User: An arginine on a strand of dTDP-glucose 4,6-dehydratase reaches toward the acidic loop of a 67-residue minibinder. How does the binder sit around it?

Target: MQGAPGLDLRGLRRSQRPPATRGLLGPRQPDRPRSCYDEGKRCAETLFFDYHRQHKVEIKVARIFNTYGPRMHHADGRVVSNFIVQALRGEPLTIFGEGSQTRSFCFVDDLVEGLMRLMATGPDVTGPINIGNPGEFTIRELAEKVLAFTGSTSRLERRPLPIDDPKQRRPDISLAREILGWTPLVPLDEGLVRTIPALRERLGELDSLTATA

Starting binder: MILKLIFDDDDDEEKIFVIPLDDDMTDEEIEEYVDEAIENNKGVISNSDLAEKLRKVILYAFRKKRR

In silico complex, binder last:
């Protein structure tokens, strides 16, 4: 499973309305139409900066990279959750290509601290500020760590590499360091040790629910 | 205040969470509003720990800025 692009459909305020009078859950003016939800999500970024400029509404923008943690959804579709679930279920860990591509992973507590610091800044700090962990690991290294920390005997299984140009995946966090005094503190090993037991418990709960149906 | 989170995860398209916060909300309105916003965006905010901690971040920031 992979993340669904376009899930922003739910988070976007309609571009023709002032943000101060409308929230994500419902307008203070509920009889107004929401006719541009799907098509307006991307253009709202430009309108937010224009609105900030004209109306002095404070804006904070964070760009968030590969986040994982104890309560991530078991069907999240990201490589960390996929590998943990596969390892815990005794299924092969699926690796695209040779697994030599690298990724960066940010523990959720580090993300939360970065967001707290961003939100505490004055009105002249708007972002976008990158909040992530620049440490890089190959996908194979991640799989081996997951197998070691779960104690799983699962094997690695190769899949064809998806046809895409790789995006740069190591976040440049220089603004977070300079402006927020923030750096991630939780290394991957520690984050995995904290994440795996929670996913194990969650999978056990799901198995119990389906066994009684 | 307007908070925008851009989730830039590997090979996936960006996911965006936007929450505009009105300066005149009461504490109770903020709590209900933020809770509903997070609940309605579980497809973007799929980590329950992140969702709960994000609520805390949003509530704290809004209360601080309301003054």
């Amino acid at each position: 499973m992979q993340g669904a692009p376009g899930l922003d459909l739910r988070g976007l305020r309609r571009s023709q309305r002032p943000p101060a009078t409308r929230g994500l859950l419902g307008p203070r003016q509920p009889d107004r139409p929401r006719s541009c939800y799907d098509e307006g999500k991307r253009c709202a970024e430009t309108l937010f900066f224009d609105y900030h400029r004209q109306h002095k509404v404070e804006i904070k923008v964070a760009r968030i990279f590969n986040t994982y943690g104890p309560r991530m959804h078991h069907a999240d579709g990201r490589v960390v959750s996929n590998f943990i679930v596969q390892a815990l279920r005794g299924e092969p860990l699926t690796i695209f290509g040779e697994g030599s591509q690298t990724r960066s992973f940010c523990f959720v507590d580090d993300l939360v601290e970065g967001l707290m610091r961003l939100m505490a800044t004055g009105p002249d700090v708007t972002g976008p500020i990158n909040i992530g962990n620049p440490g890089e690991f190959t996908i194979r290294e991640l799989a081996e760590k997951v197998l070691a920390f779960t104690g799983s005997t699962s094997r690695l299984e190769r899949r064809p590499l998806p046809i895409d140009d790789p995006k740069q995946r190591r976040p440049d966090i220089s603004l977070a360091r300079e402006i927020l005094g923030w750096t991630p503190l939780v290394p991957l090993d520690e984050g995995l040790v904290r994440t795996i037991p929670a996913l194990r418990e969650r999978l056990g709960e799901l198995d119990s629910l389906t066994a009684t149906a | 205040m307007i908070l925008k989170l851009i989730f830039d995860d590997d090979d996936d398209e960006e996911k965006i969470f936007v929450i505009p916060l009105d300066d005149d909300m009461t504490d109770e309105e903020i709590e209900e509003y933020v809770d509903e916003a997070i609940e309605n965006n579980k497809g973007v905010i799929s980590n329950s720990d992140l969702a709960e901690k994000l609520r805390k971040v949003i509530l704290y920031a809004f209360r601080k800025k309301r003054r």

Advisor: All structures and changes in binding here are computed, not measured. That residue is target Arg63, which forms salt bridges with binder Asp8 and Glu14. The binder's first strand pairs backbone to backbone with target Glu58 through Ile64, and its acidic loop also meets target Arg78, Arg103 and Arg169. Its second helix rests on target Val108, Val112, Leu115, Met116 and Met119.

User: What does Leu5→Phe + Phe17→Gln do to the binder?

Advisor: Leu5, in the first strand, touches target Ile64; Phe17, in the second, has no lasting target contact. This candidate is a poorer predicted binder than the start. Phe5 also reaches target Met119, but the binder shifts and its Asp9 loses a hydrogen bond to target Asn66. Added bulk or disturbed packing within the binder could be responsible.

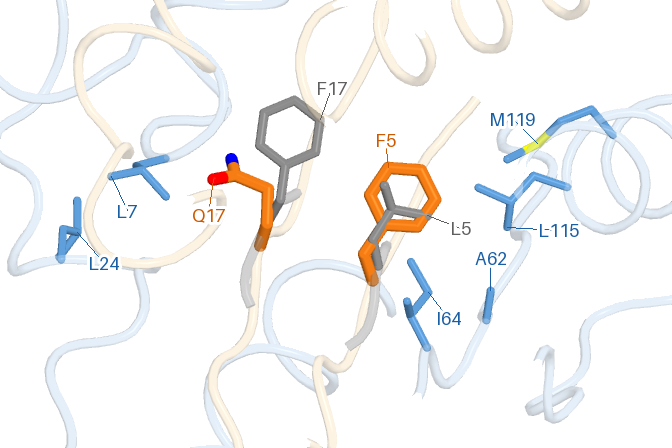
Leu5→Phe + Phe17→Gln with target Ile64 and Met119, showing old side chains in gray, new ones in orange and target residues in blue. The close-ups each come from a single predicted structure, whose polar contacts are dashed; a bond that most other predictions lack is treated as absent in the text.

User: And Asp9→Asn?

Advisor: In the acidic loop, Asp9 bonds to the backbone of target Asn66 and pairs with target Arg78. Predicted binding is about unchanged, so the start remains the running best. Asn9 only leans on that arginine, suggesting the charge is dispensable here.

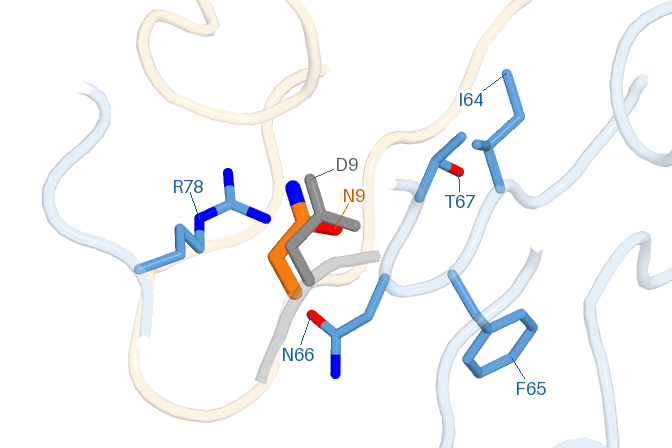
Asp9→Asn beside target Asn66 and Arg78.

User: What about Ile16→Asn + Glu32→Asn?

Advisor: Neither Ile16, in the second strand, nor Glu32, in the first helix, steadily touches the target. The modelled interface holds level. The asparagines add no contacts, and a shift that separates binder Lys4 from target Glu45 apparently costs little.

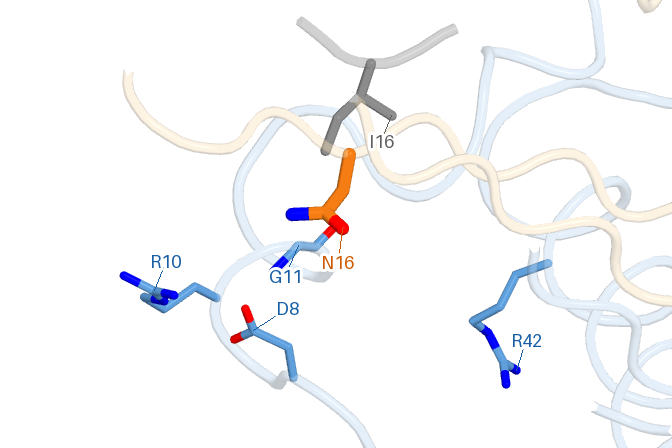
Ile16→Asn with target Arg10 and Arg42.

User: How does Ile2→Val + Ile6→Arg fare?

Advisor: Both lie in the pairing strand, Ile2 against target Phe48, Val57 and Ile59, and Ile6 against target Val61 and Arg63. The modelled interface deteriorates sharply. Backbone pairing survives, but contact with both target valines goes and the acidic loop loosens. Arg6 sits beside target Arg63, so repulsion is plausible, though the shorter Val2 may contribute.

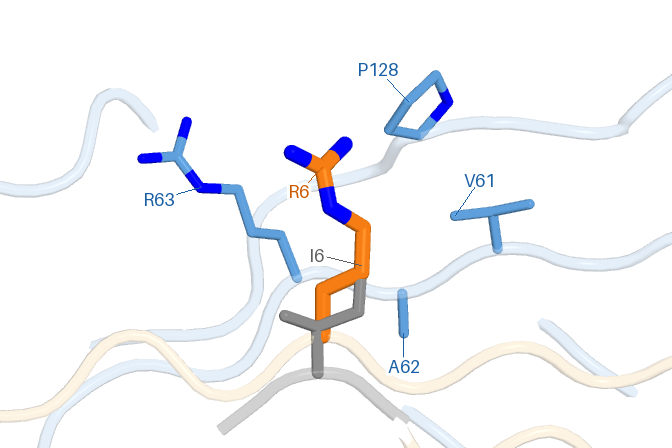
Ile6→Arg beside target Val61 and Arg63.

User: What happens with Leu3→Ile + Asn47→Phe?

Advisor: Leu3, in the first strand, touches target Lys60 and Met119; Asn47, just before the second helix, touches target Met72. This candidate is a better predicted binder and becomes the running best. Ile3 keeps target Met119, while Phe47 spreads across target Thr67, Arg71, Met72 and Val108. Binder Ser46 also gains a hydrogen bond to target Arg78. The ring probably covers surface that asparagine leaves exposed, but neither replacement is tested alone.

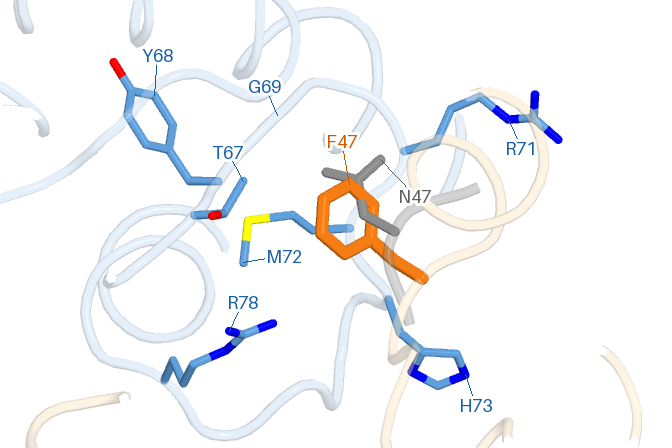
Asn47→Phe among target Thr67, Arg71 and Met72.

User: And Met1→Arg + Glu14→Asp?

Advisor: Met1 starts the strand against target Glu58 and Lys60, and loop residue Glu14 pairs with target Arg63. The pair is predicted to impair binding severely. The binder cannot be placed reliably, so there are no trustworthy new contacts to explain why.

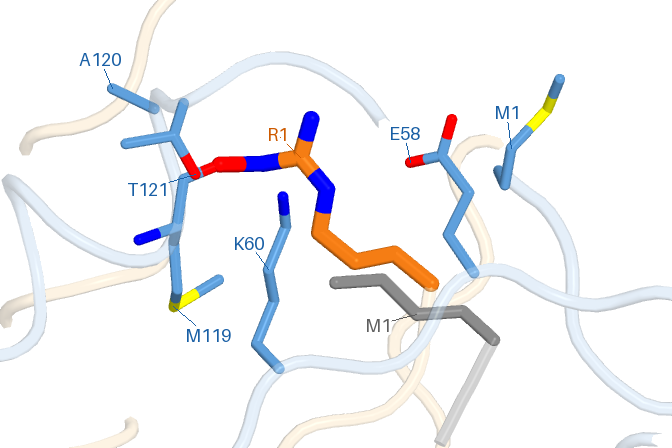
Met1→Arg with target Glu58 and Lys60.

User: What of Glu14→Pro + Ser46→Thr?

Advisor: Glu14 has its salt bridge to target Arg63, and Ser46, in another loop, bonds to target Arg78. Predicted binding stays about the same, and neither replacement is kept. Thr46 preserves the hydrogen bond, while Pro14 gives up the bridge, which therefore seems optional.

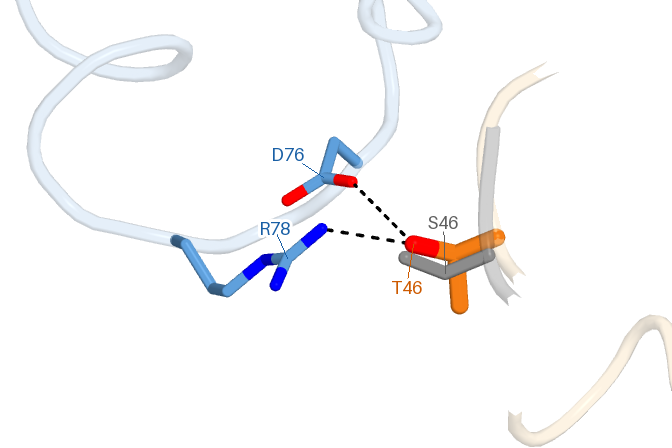
Ser46→Thr near target Asp76 and Arg78.

User: How about Ile6→Glu + Tyr60→Arg?

Advisor: Ile6 lies against target Arg63; Tyr60, on the second helix, covers target Met116, Met119 and Ala120. This is a far poorer predicted binder. Glu6 retains the strand pairing but forms no salt bridge, and Arg60 touches only target Met116. Both replacements put charge where a largely nonpolar side chain sat, so either could weaken the packing.

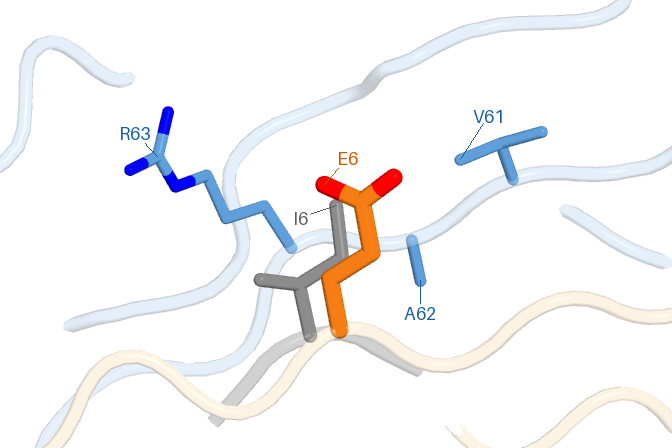
Ile6→Glu near target Val61 and Arg63, with the old binder laid onto the new pose.

User: And Lys4→Arg + Asn41→Ser?

Advisor: Lys4 pairs with the backbone of target Lys60 and Ala62 and touches target Val61; Asn41, in the first helix, has no regular target partner. The modelled interface deteriorates. Arg4 keeps those contacts, Ser41 meets target Tyr37, and the binder moves. Nothing in the contacts clearly explains the loss.

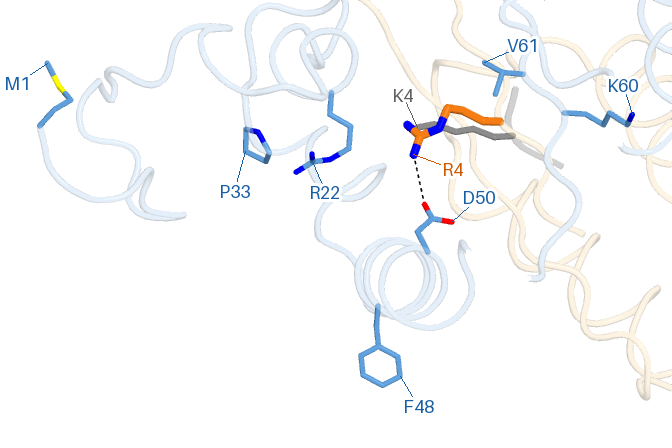
Lys4→Arg with target Phe48, Lys60 and Val61.

User: What does Lys4→Arg do alone?

Advisor: With only this strand residue beside target Val61 replaced, predicted binding is essentially unchanged. Arg4 makes the same contacts as lysine. That points to Asn41→Ser, alone or in combination, as the previous candidate's problem.

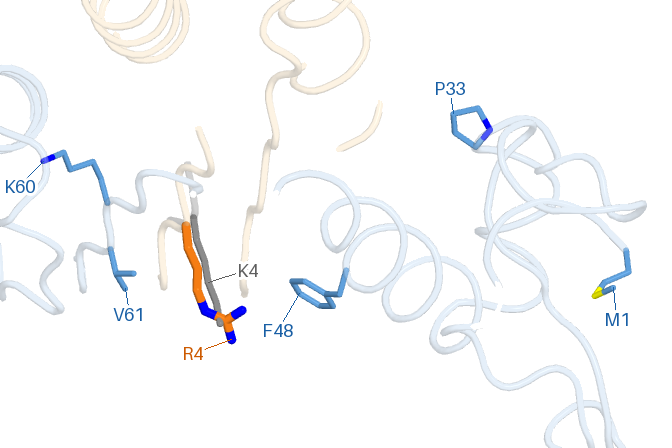
Lys4→Arg beside target Lys60 and Val61.

User: What about Ser48→Glu?

Advisor: Ser48, at the start of the second helix, only grazes target Arg71. The replacement is predicted to improve binding and joins Ile3 and Phe47 in the running best. Glu48 lies along that arginine and forms a salt bridge with it. Binder Asp49 now pairs with it too, and binder Phe47 reaches target Gly69. Greater reach, negative charge or both may help.

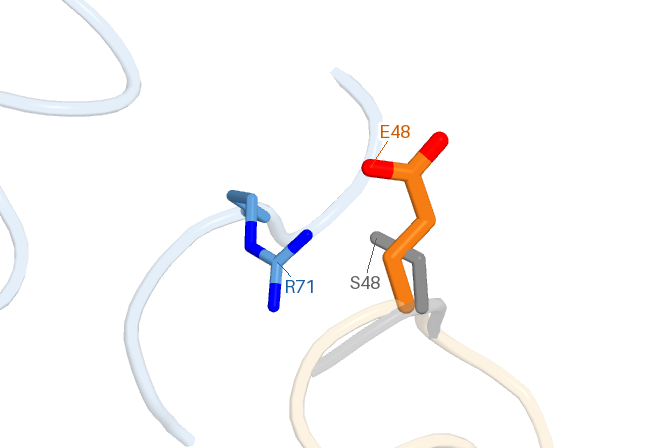
Ser48→Glu beside target Arg71, with the old binder laid onto the new pose.

User: And Glu48→Gln?

Advisor: Glu48 offers target Arg71 both packing and an opposite charge. The modelled interface is about as good as before, so glutamate stays. Gln48 keeps the packing without the salt bridge, suggesting that length matters more than charge here.

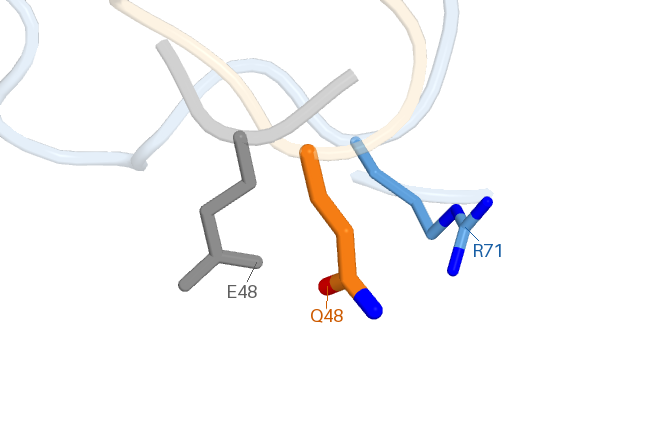
Glu48→Gln beside target Arg71.

User: How does Ser46→Thr + Lys53→Arg fare?

Advisor: Ser46 bonds to target Arg78; Lys53, on the second helix, pairs with target Asp109 and touches target Val112. This candidate is a much poorer predicted binder. Those contacts persist and Arg53 adds target Val108, but binder Phe47 slips off target Gly69 and Arg71. The broader tip of arginine may push the helix out of place.

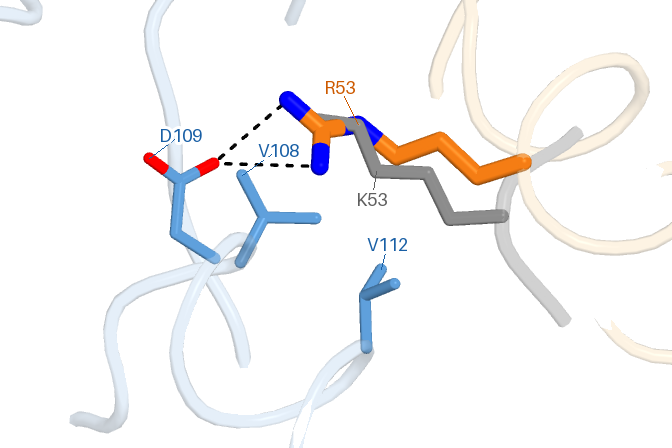
Lys53→Arg among target Val108, Asp109 and Val112.

User: What does Lys4→Arg do with binder Glu48 present?

Advisor: Lys4 still pairs with the target strand and touches target Val61. Predicted binding again holds steady, and lysine stays. Arg4 keeps the contacts despite a shift, as fits a position that works largely through its backbone.

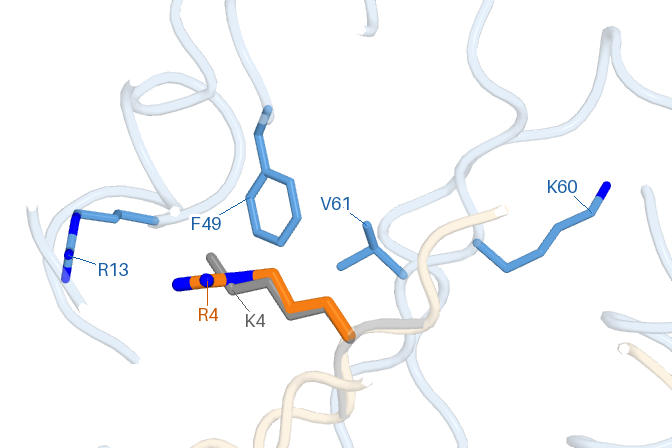
Lys4→Arg near target Lys60 and Val61, with the old binder laid onto the new pose.

User: And Asp9→Gln?

Advisor: Asp9 links the backbone of target Asn66 with target Arg78. The replacement is predicted to impair binding. Gln9 hydrogen-bonds to that arginine but loses the backbone link, and binder Asp49 loses its salt bridge to target Arg71. Asparagine drops both charge and backbone link harmlessly in the starting design, so glutamine's extra length is the likelier cause.

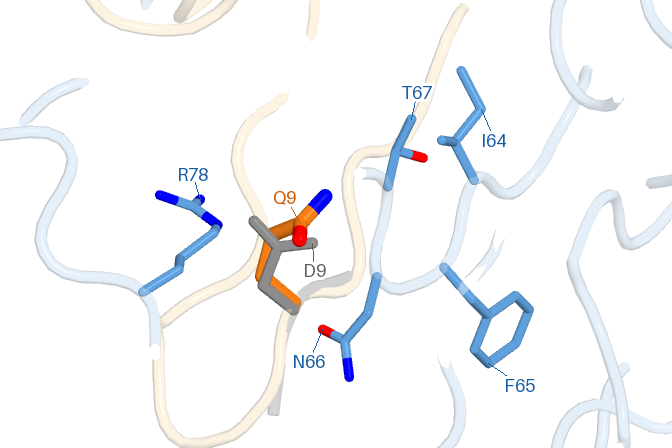
Asp9→Gln near target Asn66 and Arg78, with the old binder laid onto the new pose.

User: What about Tyr33→Lys?

Advisor: Tyr33 sits in the first helix without any stable target contact. The modelled interface deteriorates greatly. Lys33 has no such contact either, yet the binder shifts, its Met1 leaving target Lys60 and its Phe47 leaving target Gly69. The effect seems indirect: perhaps the ring supports the binder's own fold.

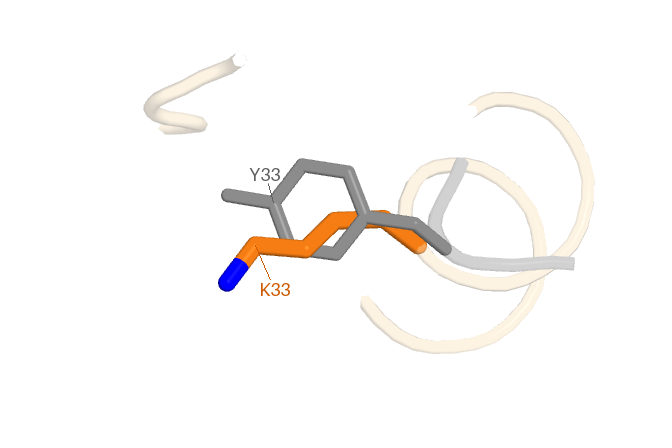
Tyr33→Lys, with the old binder laid onto the new pose and no target residue near enough to draw.

User: How about Asp12→Glu?

Advisor: Asp12, in the acidic loop, has no consistent partner on the target. Predicted binding is much the same. Glu12 merely brushes target Arg78, probably too lightly to matter.

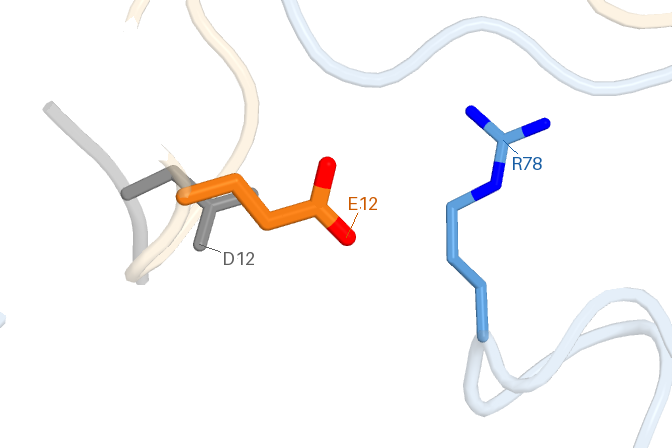
Asp12→Glu near target Arg78.

User: And Ser46→Thr alone?

Advisor: Ser46 offers a hydrogen bond to target Arg78. The candidate is a comparable predicted binder, and serine stays. Threonine also carries a hydroxyl and keeps the bond. This implicates Lys53→Arg, alone or through the combination, in the large loss when the two come together.

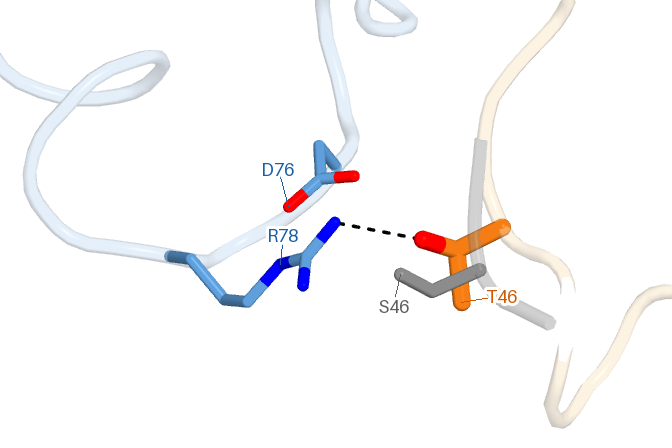
Ser46→Thr beside target Asp76 and Arg78.

User: Which design comes out best, and what does this target want?

Advisor: The best carries Leu3→Ile + Asn47→Phe + Ser48→Glu and is a far better predicted binder than the start, with a confidently modelled interface.

Its sequence: MIIKLIFDDDDDEEKIFVIPLDDDMTDEEIEEYVDEAIENNKGVISFEDLAEKLRKVILYAFRKKRR

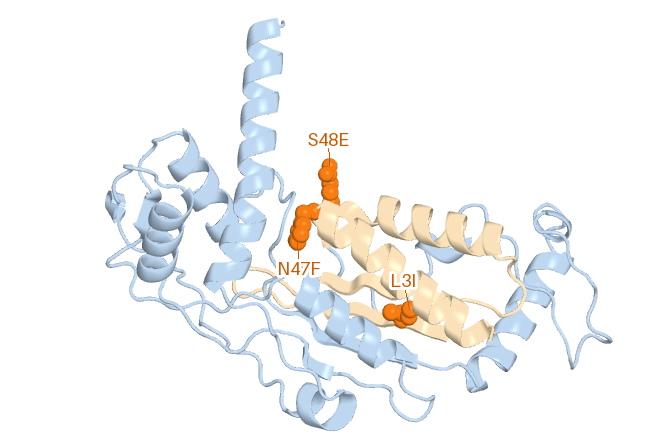
The whole final complex, with the target in pale blue, the binder in pale orange and side chains that differ from the start as orange spheres.

The predictions favor a binder strand that pairs with target Glu58 through Ile64 and carries aliphatic side chains at positions 2, 3, 5 and 6. An acidic loop follows, with binder Asp8, Asp10 and Asp11 facing target Arg63, Arg169 and Arg103. Binder position 9 suits a short polar residue, while position 4 accepts lysine or arginine.

Around the binder's second helix, they favor a small hydroxyl at 46, phenylalanine at 47 (tested only with Ile3), and a long polar side chain at 48 against target Arg71. Binder Lys53 pairs with target Asp109, and binder Leu50, Val57, Tyr60 and Ala61 cover the nonpolar face of the target helix.

They disfavor glutamine at binder position 9 and lysine at 33, and probably arginine at 53 and serine at 41, so even positions without target contacts need care. Charge at 6 or 60, phenylalanine at 5 and arginine at 1 are also suspect, though each appears only alongside another replacement.